An arginine next to the end of the chain stands out in this site: it sits in a loop, while the rest of the binding surface is helical. The target is a SEL1-like repeat protein from Escherichia coli, possibly a single domain of it, and the binder is a 93-residue minibinder. All structures and binding effects here are computed estimates that experiments would have to confirm.

Target sequence: MLAEMYLYGTKDTIKDENHALHWYEKAARLGATEAQHQTAAMYAQGTGTKIDNKQAWMWLTIAGNNNPWIEKDALRCLMSEQDIQDAEQTAANCKRLLRI

Starting binder: SDEDEDEELDADERAMARLVFENVLRLATNPEIRRLARIGLDALERGTDEGVVFERDGNPEILSPRQLFLAVLDEARDEGISLFDVMSDPVSQ

The predicted pose of the binder on its target:
Amino acid sequence: MLAEMYLYGTKDTIKDENHALHWYEKAARLGATEAQHQTAAMYAQGTGTKIDNKQAWMWLTIAGNNNPWIEKDALRCLMSEQDIQDAEQTAANCKRLLRI
Amino acid sequence: SDEDEDEELDADERAMARLVFENVLRLATNPEIRRLARIGLDALERGTDEGVVFERDGNPEILSPRQLFLAVLDEARDEGISLFDVMSDPVSQ
């Protein structure tokens, strides 16, 4: 709810998009799969943040489902094999440490 | 104290938290987050699960080991330090 308000209810500034990302990330860390997909999309598209394909890949991996906004194959073309391996390892660590 | 067991870190989680705190000390410039990371490392090295005092907005509170770890992650994000940077090997070199 709060994250959606920042993203859709306030259209005036880039800092509002950054606030939306912040709240989506908090929900994502608590295990909300929809928020995980939204966070991945925001990192892949640079919404509220600089584009960060490793973060996008990590959240896609944590979510475990197809993302309606981002194709993993397309993202793979933008990432080195090391980036992908790092993202996969970090996703595993996050799932364990956050208990999600 | 019904949910207090969710406040503790197991041995694997402690190892990952240590990595996170070490990376925060290398990457963060905010003295508040660096102080929290040092407190977390000291607690992990001593093997204590006792809570620590954390001040946010001037309000002290006692944080469990897990709450301290989660607070450090939140503060690192506010400083723009990615989850990768705090959870990755400091460099495979």
């Amino acid at each position: 709810m709060l994250a959606e308000m920042y993203l859709y209810g306030t259209k005036d500034t880039i800092k509002d998009e950054n606030h939306a990302l912040h709240w989506y990330e908090k929900a994502a860390r608590l295990g909300a799969t929809e928020a995980q997909h939204q966070t991945a999309a925001m990192y892949a598209q640079g919404t509220g943040t600089k584009i960060d394909n490793k973060q996008a890949w990590m959240w896609l991996t944590i979510a475990g489902n197809n993302n309606p906004w981002i194709e993993k194959d397309a993202l793979r073309c933008l990432m080195s094999e090391q980036d992908i391996q790092d993202a996969e390892q970090t996703a595993a660590n996050c799932k364990r440490l956050l208990r999600i | 104290s019904d949910e207090d067991e969710d406040e503790e870190l197991d041995a694997d989680e402690r190892a990952m938290a240590r990595l996170v705190f070490e990376n925060v000390l290398r990457l963060a410039t905010n003295p508040e987050i660096r102080r929290l990371a040092r407190i977390g490392l000291d607690a992990l090295e001593r093997g204590t699960d006792e809570g620590v005092v954390f001040e946010r907005d001037g309000n002290p509170e006692i944080l469990s080991p897990r709450q301290l770890f989660l607070a450090v992650l939140d503060e690192a994000r506010d400083e723009g330090i990615s989850l990768f940077d705090v959870m990755s090997d400091p460099v495979s070199q």

That arginine is the target's Arg99. At the start, the binder's acidic N-terminal stretch meets it and Arg96. The binder's fourth helix runs from there to the target's charged Glu25, Lys26 and Arg29, and its fifth lies against residues including Met58, Cys94 and Leu97. Each variant carries a swap in the binder and is compared with the parent, the best design so far.

What effect does D10E have on predicted affinity? None that is discernible, so the parent stays. The binder's Asp10, in a loop, forms a salt bridge with the target's Arg96, and glutamate does the same. The loop seems able to accommodate either length of acidic side chain.

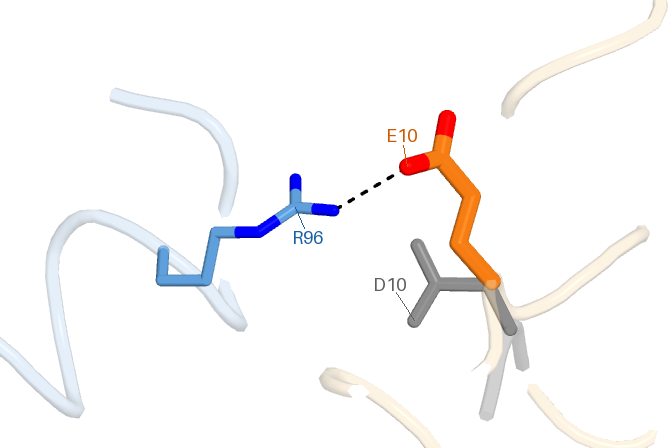
D10E beside the target's Arg96, with the old side chain in gray, the new one in orange and target residues in blue. Throughout, dashed lines are the polar contacts of just the one model drawn; the text follows the consensus of the predictions, so the two can differ.

Does R66E reduce the binder's modelled hold on the target? Yes, and the swap is dropped. Arg66, in the binder's fourth helix, hydrogen-bonds to the backbone of the target's Leu97 and Leu98 and rests against Arg99 despite their like charges. Glutamate cannot donate such bonds, which may outweigh its attraction to Arg99. The variant cannot be placed reliably on the target, however, so its contacts are unknown.

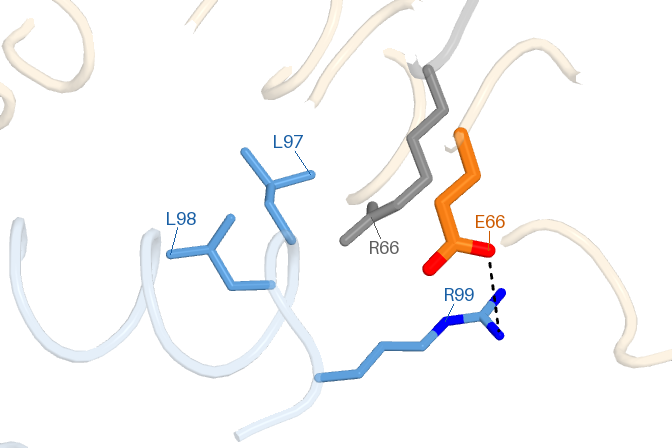
R66E with the target's Leu97, Leu98 and Arg99.

Would R77A make the binder better? Probably, yes: the prediction improves, and this variant becomes the parent. Arg77, in the binder's fourth helix, lies against the target's His22 and Glu25, forming a salt bridge with the latter. Alanine only grazes His22 and Arg29. Elsewhere, the binder's Met87 gains contact with the target's Leu98, while its Asp74 loses a salt bridge to Lys26. Removing a bulky positive group near the target's Lys26 and Arg29 may let the helix settle more comfortably.

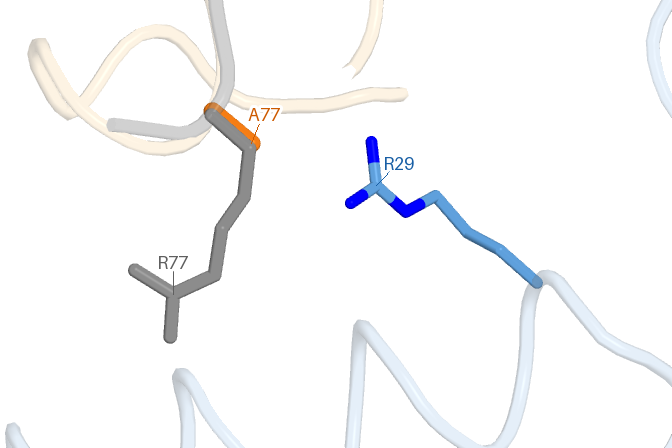
R77A near the target's Arg29, with the old binder laid onto the new pose.

Is it true that the D78E variant is predicted to bind more poorly than the parent? No, the two are comparable, and the parent is kept. Asp78, in the binder's fourth helix, pairs with the target's Lys26, whereas glutamate finds no lasting partner. That salt bridge apparently contributes little.

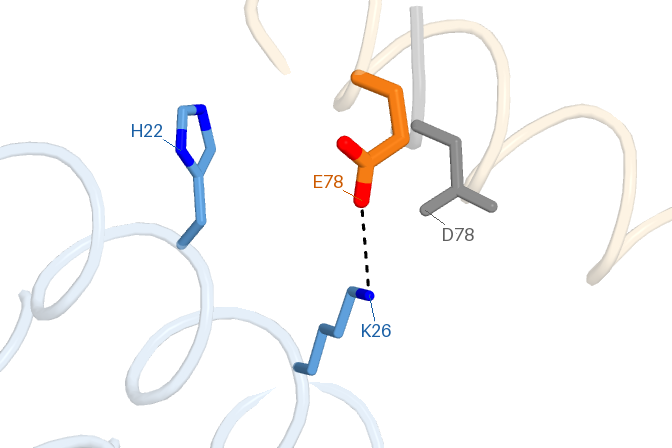
D78E with the target's His22 and Lys26.

How does D78A affect computed affinity? There is no discernible effect, and aspartate stays. Alanine gives up the salt bridge to the target's Lys26, and the binder's Asp6 also loses a backbone hydrogen bond to Arg99. Together with the glutamate result, this suggests that position 78 needs no charge.

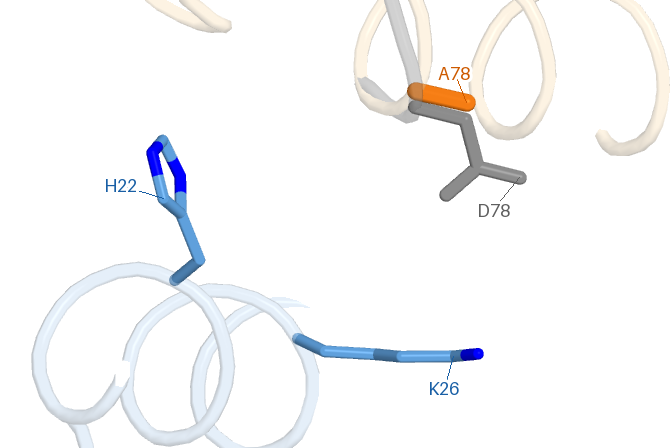
D78A with the target's His22 and Lys26.

Does A77P loosen the predicted hold? Yes, it is reduced, so alanine remains. The binder's Ala77 brushes the target's His22 and Arg29, while proline brushes only Arg29, and the binder's Met87 loses contact with Leu98. Proline lacks the amide hydrogen used in helical bonding, so it probably distorts the fourth helix.

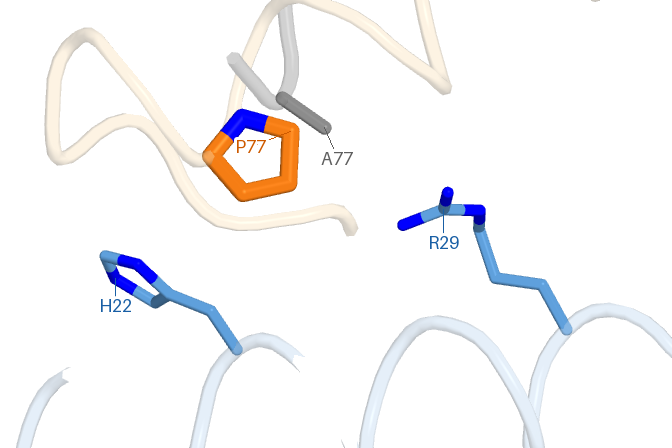
A77P with the target's His22 and Arg29.

Would F84W improve the binder? Probably, yes: the computed result is better, and the swap is carried forward. Phe84, in the binder's fifth helix, sits against the target's Lys54, Gln55, Met58, Ala87 and Thr90. Tryptophan keeps these neighbours and also reaches Asp86. The binder's Ser92 gains hydrogen bonds to the target's Asp86 and the backbone of Lys54. The broader ring plausibly fills this patch more completely.

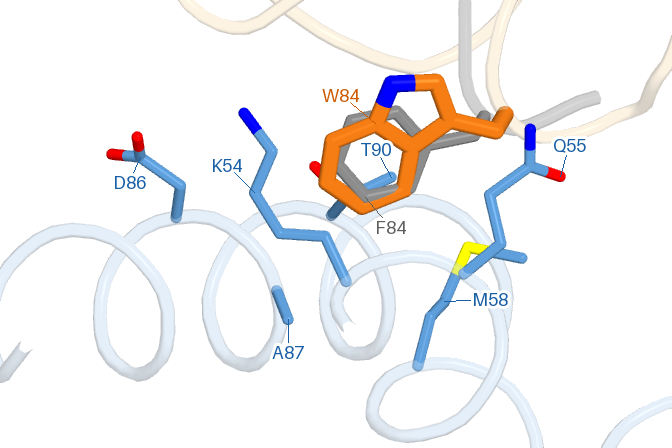
F84W among the target's Lys54, Gln55, Met58, Asp86, Ala87 and Thr90.

Is the V20A variant expected to bind more poorly than the parent? No, it is predicted to bind more strongly and becomes the new parent. Val20, in the binder's second helix, only skims the target's Leu97, and alanine makes no consistent contact. Elsewhere, the binder's Glu13 gains a salt bridge to the target's Arg96, its Phe69 meets Leu98, and its Leu73 meets Arg29. In exchange, its Asp6 loses a salt bridge to Arg99, and its Met87 loses a backbone hydrogen bond to Asn93 and contact with Leu98. Alanine suits helices better than valine and may let the binder reseat itself, though the contacts do not establish a cause.

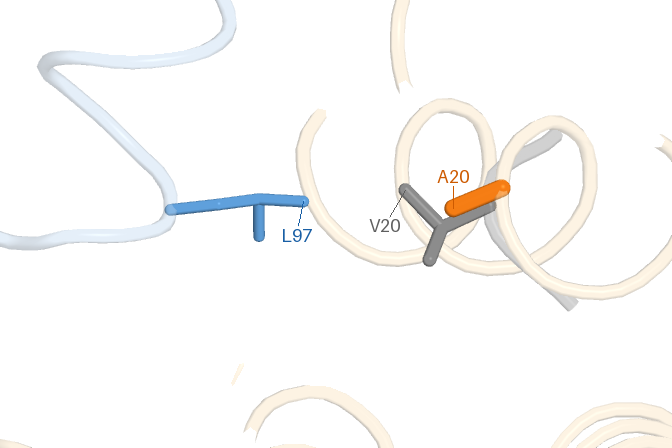
V20A near the target's Leu97.

What does D89E do to predicted affinity? Affinity decreases, and the swap is discarded. Neither acid at this binder loop position touches the target consistently. Yet the binder's Ser92 loses its hydrogen bonds to the target's Lys54 and Asp86, and its Leu83 loses a backbone hydrogen bond to Glu25. The effect looks indirect, perhaps through the shape of the loop.

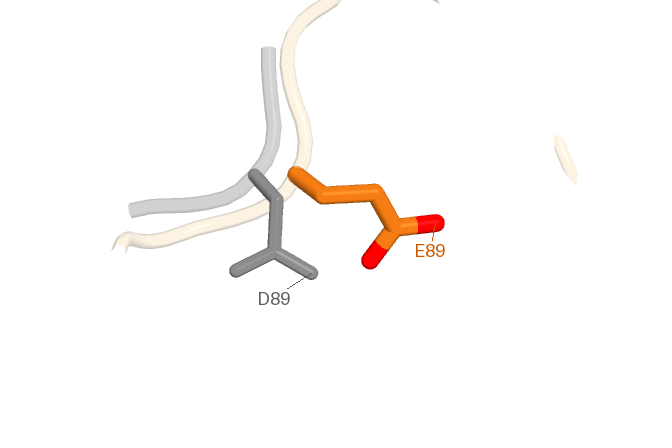
D89E, with no target residue close enough to be drawn.

Does E13Q weaken the modelled hold on the target? Yes, so glutamate is retained. Glu13, in the binder's second helix, rests on the target's Arg96 and forms salt bridges with it and Arg99. Glutamine instead hydrogen-bonds to the backbone of Arg96 and leans on Leu97, while the binder's Met87 gains a backbone hydrogen bond to Asn93. The two side chains are similar in size, so the lost negative charge is the likely cause.

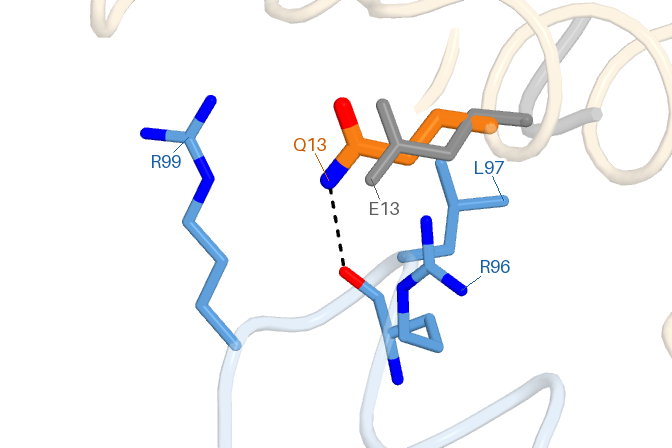
E13Q with the target's Arg96, Leu97 and Arg99.

Would E8A give a better binder? Probably not; the prediction looks unchanged, and the parent stands. Glu8, in a binder loop, has a backbone hydrogen bond with the target's Arg99, which alanine only just reaches. Neither that bond nor the acidic side chain appears to matter much.

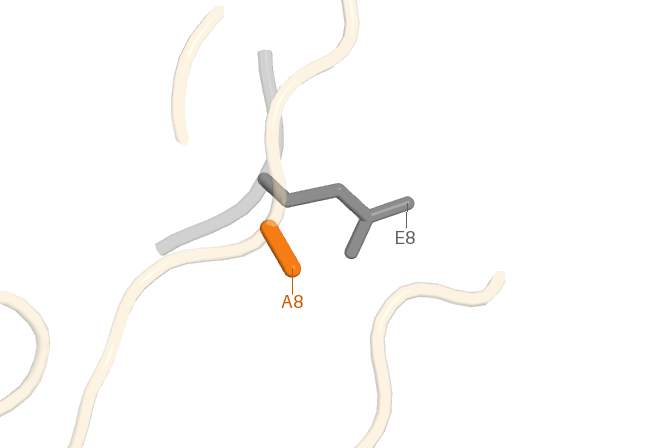
E8A, with no target residue near enough to show.

Is it true that the L73F variant has poorer predicted binding than the parent? Yes, and leucine stays. Leu73, in the binder's fourth helix, lies against the target's Arg29 and shares a backbone hydrogen bond with it. Phenylalanine keeps only the packing. The binder's Phe69 also loses the target's Leu98, and its Leu83 loses Glu25 and Arg29, although its Met87 gains a backbone hydrogen bond to Asn93. The rigid ring may be too bulky to let its neighbours sit closely.

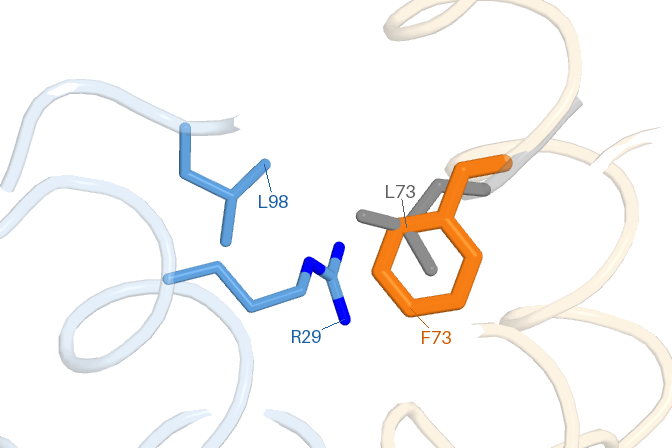
L73F with the target's Arg29 and Leu98.

How does W84Q change computed affinity? Affinity falls sharply, and tryptophan is kept. Glutamine still touches the target's Lys54, Gln55 and Thr90, and it hydrogen-bonds to Thr90 and through backbone to Gln55, but it leaves Met58, Asp86 and Ala87. Farther off, the binder's Asp6, Glu13 and Leu73 lose interactions with the target's Arg99, Arg96 and Arg29, respectively. Polar bonds seem a poor substitute for a broad ring, which may anchor the whole interface.

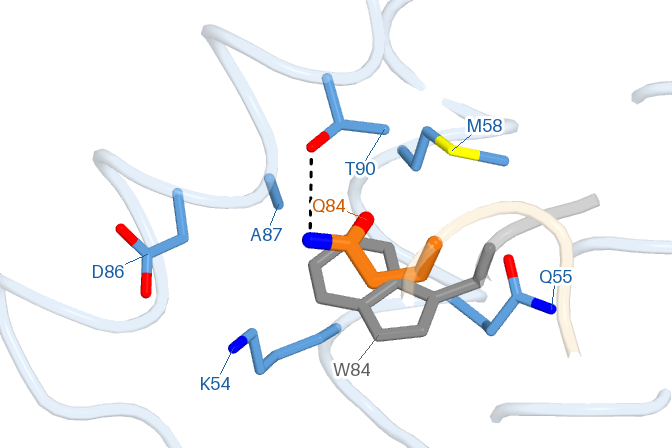
W84Q among the target's Lys54, Gln55, Met58, Asp86, Ala87 and Thr90.

Does N30D reduce the predicted hold? No, it is unaffected, and the parent continues. The binder's position 30 lies in a loop and makes no persistent target contact as either asparagine or aspartate, so the added charge presumably has little to act on.

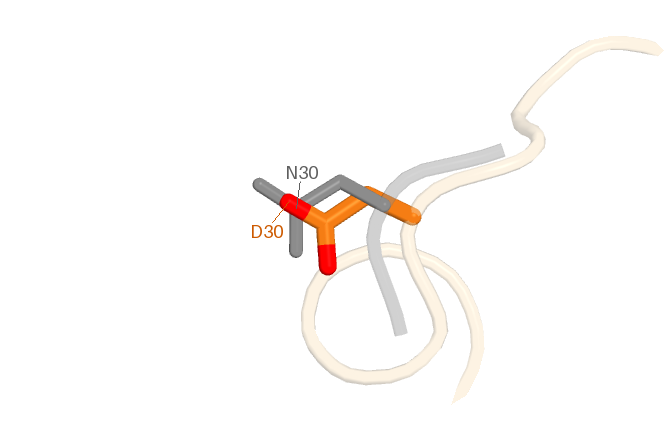
N30D, with no target residue within drawing range.

Would E8M make the binder better? Probably not; the computed outcome looks the same, so glutamate remains. Methionine at this binder loop position preserves the backbone hydrogen bond with the target's Arg99. As with alanine, the identity of the side chain seems unimportant.

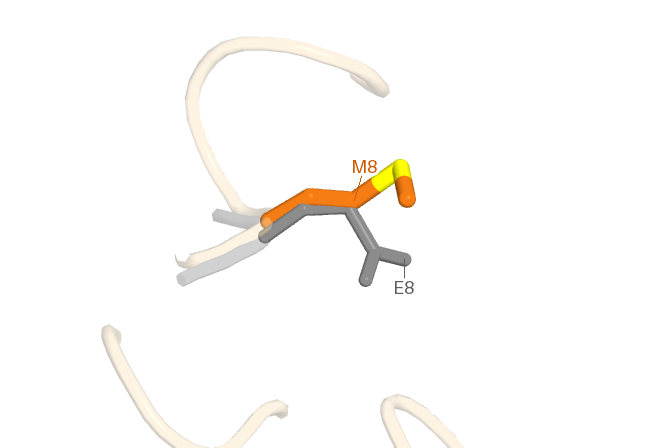
E8M, with no target residue close enough to appear.

Is the W84F variant predicted to bind more poorly than the parent? Yes, and the swap is rejected. Phenylalanine keeps tryptophan's target neighbours except Asp86. The binder's Leu83 and Ser92 lose backbone hydrogen bonds to the target's Glu25 and Lys54, and its Ser88 leaves Thr90, while its Met87 gains a backbone hydrogen bond to Asn93. The larger ring is thus favored with either valine or alanine at binder position 20, probably because it covers more surface.

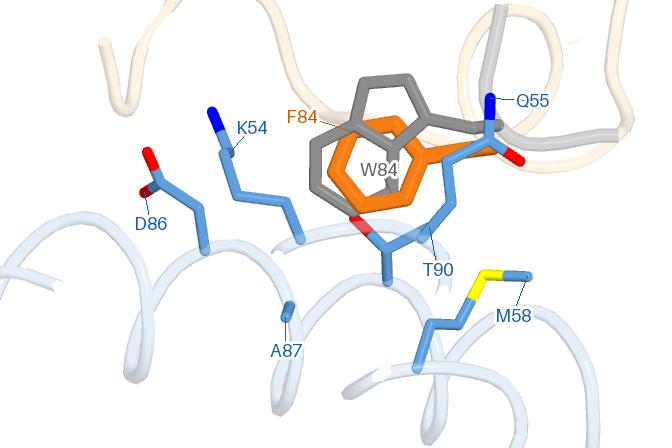
W84F among the target's Lys54, Gln55, Met58, Asp86, Ala87 and Thr90.

The best design overall is R77A+F84W+V20A. It is predicted to be far better than the starting binder, and its interface is modelled with confidence.

Final binder: SDEDEDEELDADERAMARLAFENVLRLATNPEIRRLARIGLDALERGTDEGVVFERDGNPEILSPRQLFLAVLDEAADEGISLWDVMSDPVSQ

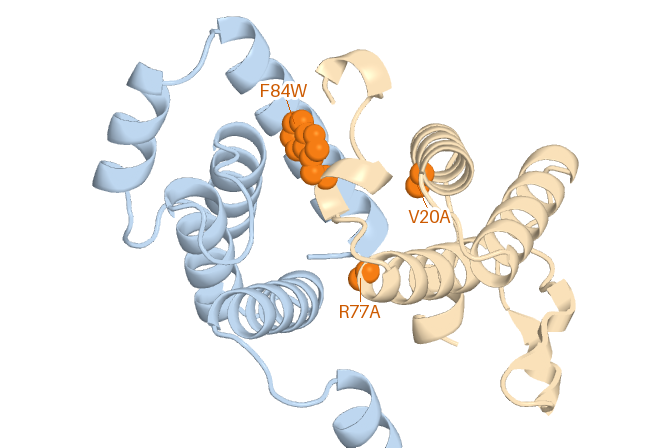
The final complex, with the target in pale blue, the binder in pale orange and the side chains changed by R77A+F84W+V20A as orange spheres.

What does this target want from a binder? The predictions favor a large aromatic side chain at binder position 84, against the patch around the target's Met58, where tryptophan beats phenylalanine and far outdoes glutamine. They favor a negative charge at position 13, facing the target's Arg96 and Arg99, and arginine over glutamate at 66, beside the backbone of Leu97 and Leu98. The binder's Phe69, Leu83 and Met87 cover the target's nonpolar surface around Cys94, Leu97 and Leu98, though no swap tests them directly.

Elsewhere in the binder, the predictions favor modest size: alanine at 20 and 77, leucine at 73 and aspartate at 89. Positions 8, 30 and 78 tolerate the swaps tried, and position 10 accepts either acid. The changes to avoid are proline at 77, phenylalanine at 73, a longer acid at 89, charge reversal at 66, loss of charge at 13 and, above all, a small polar side chain at 84.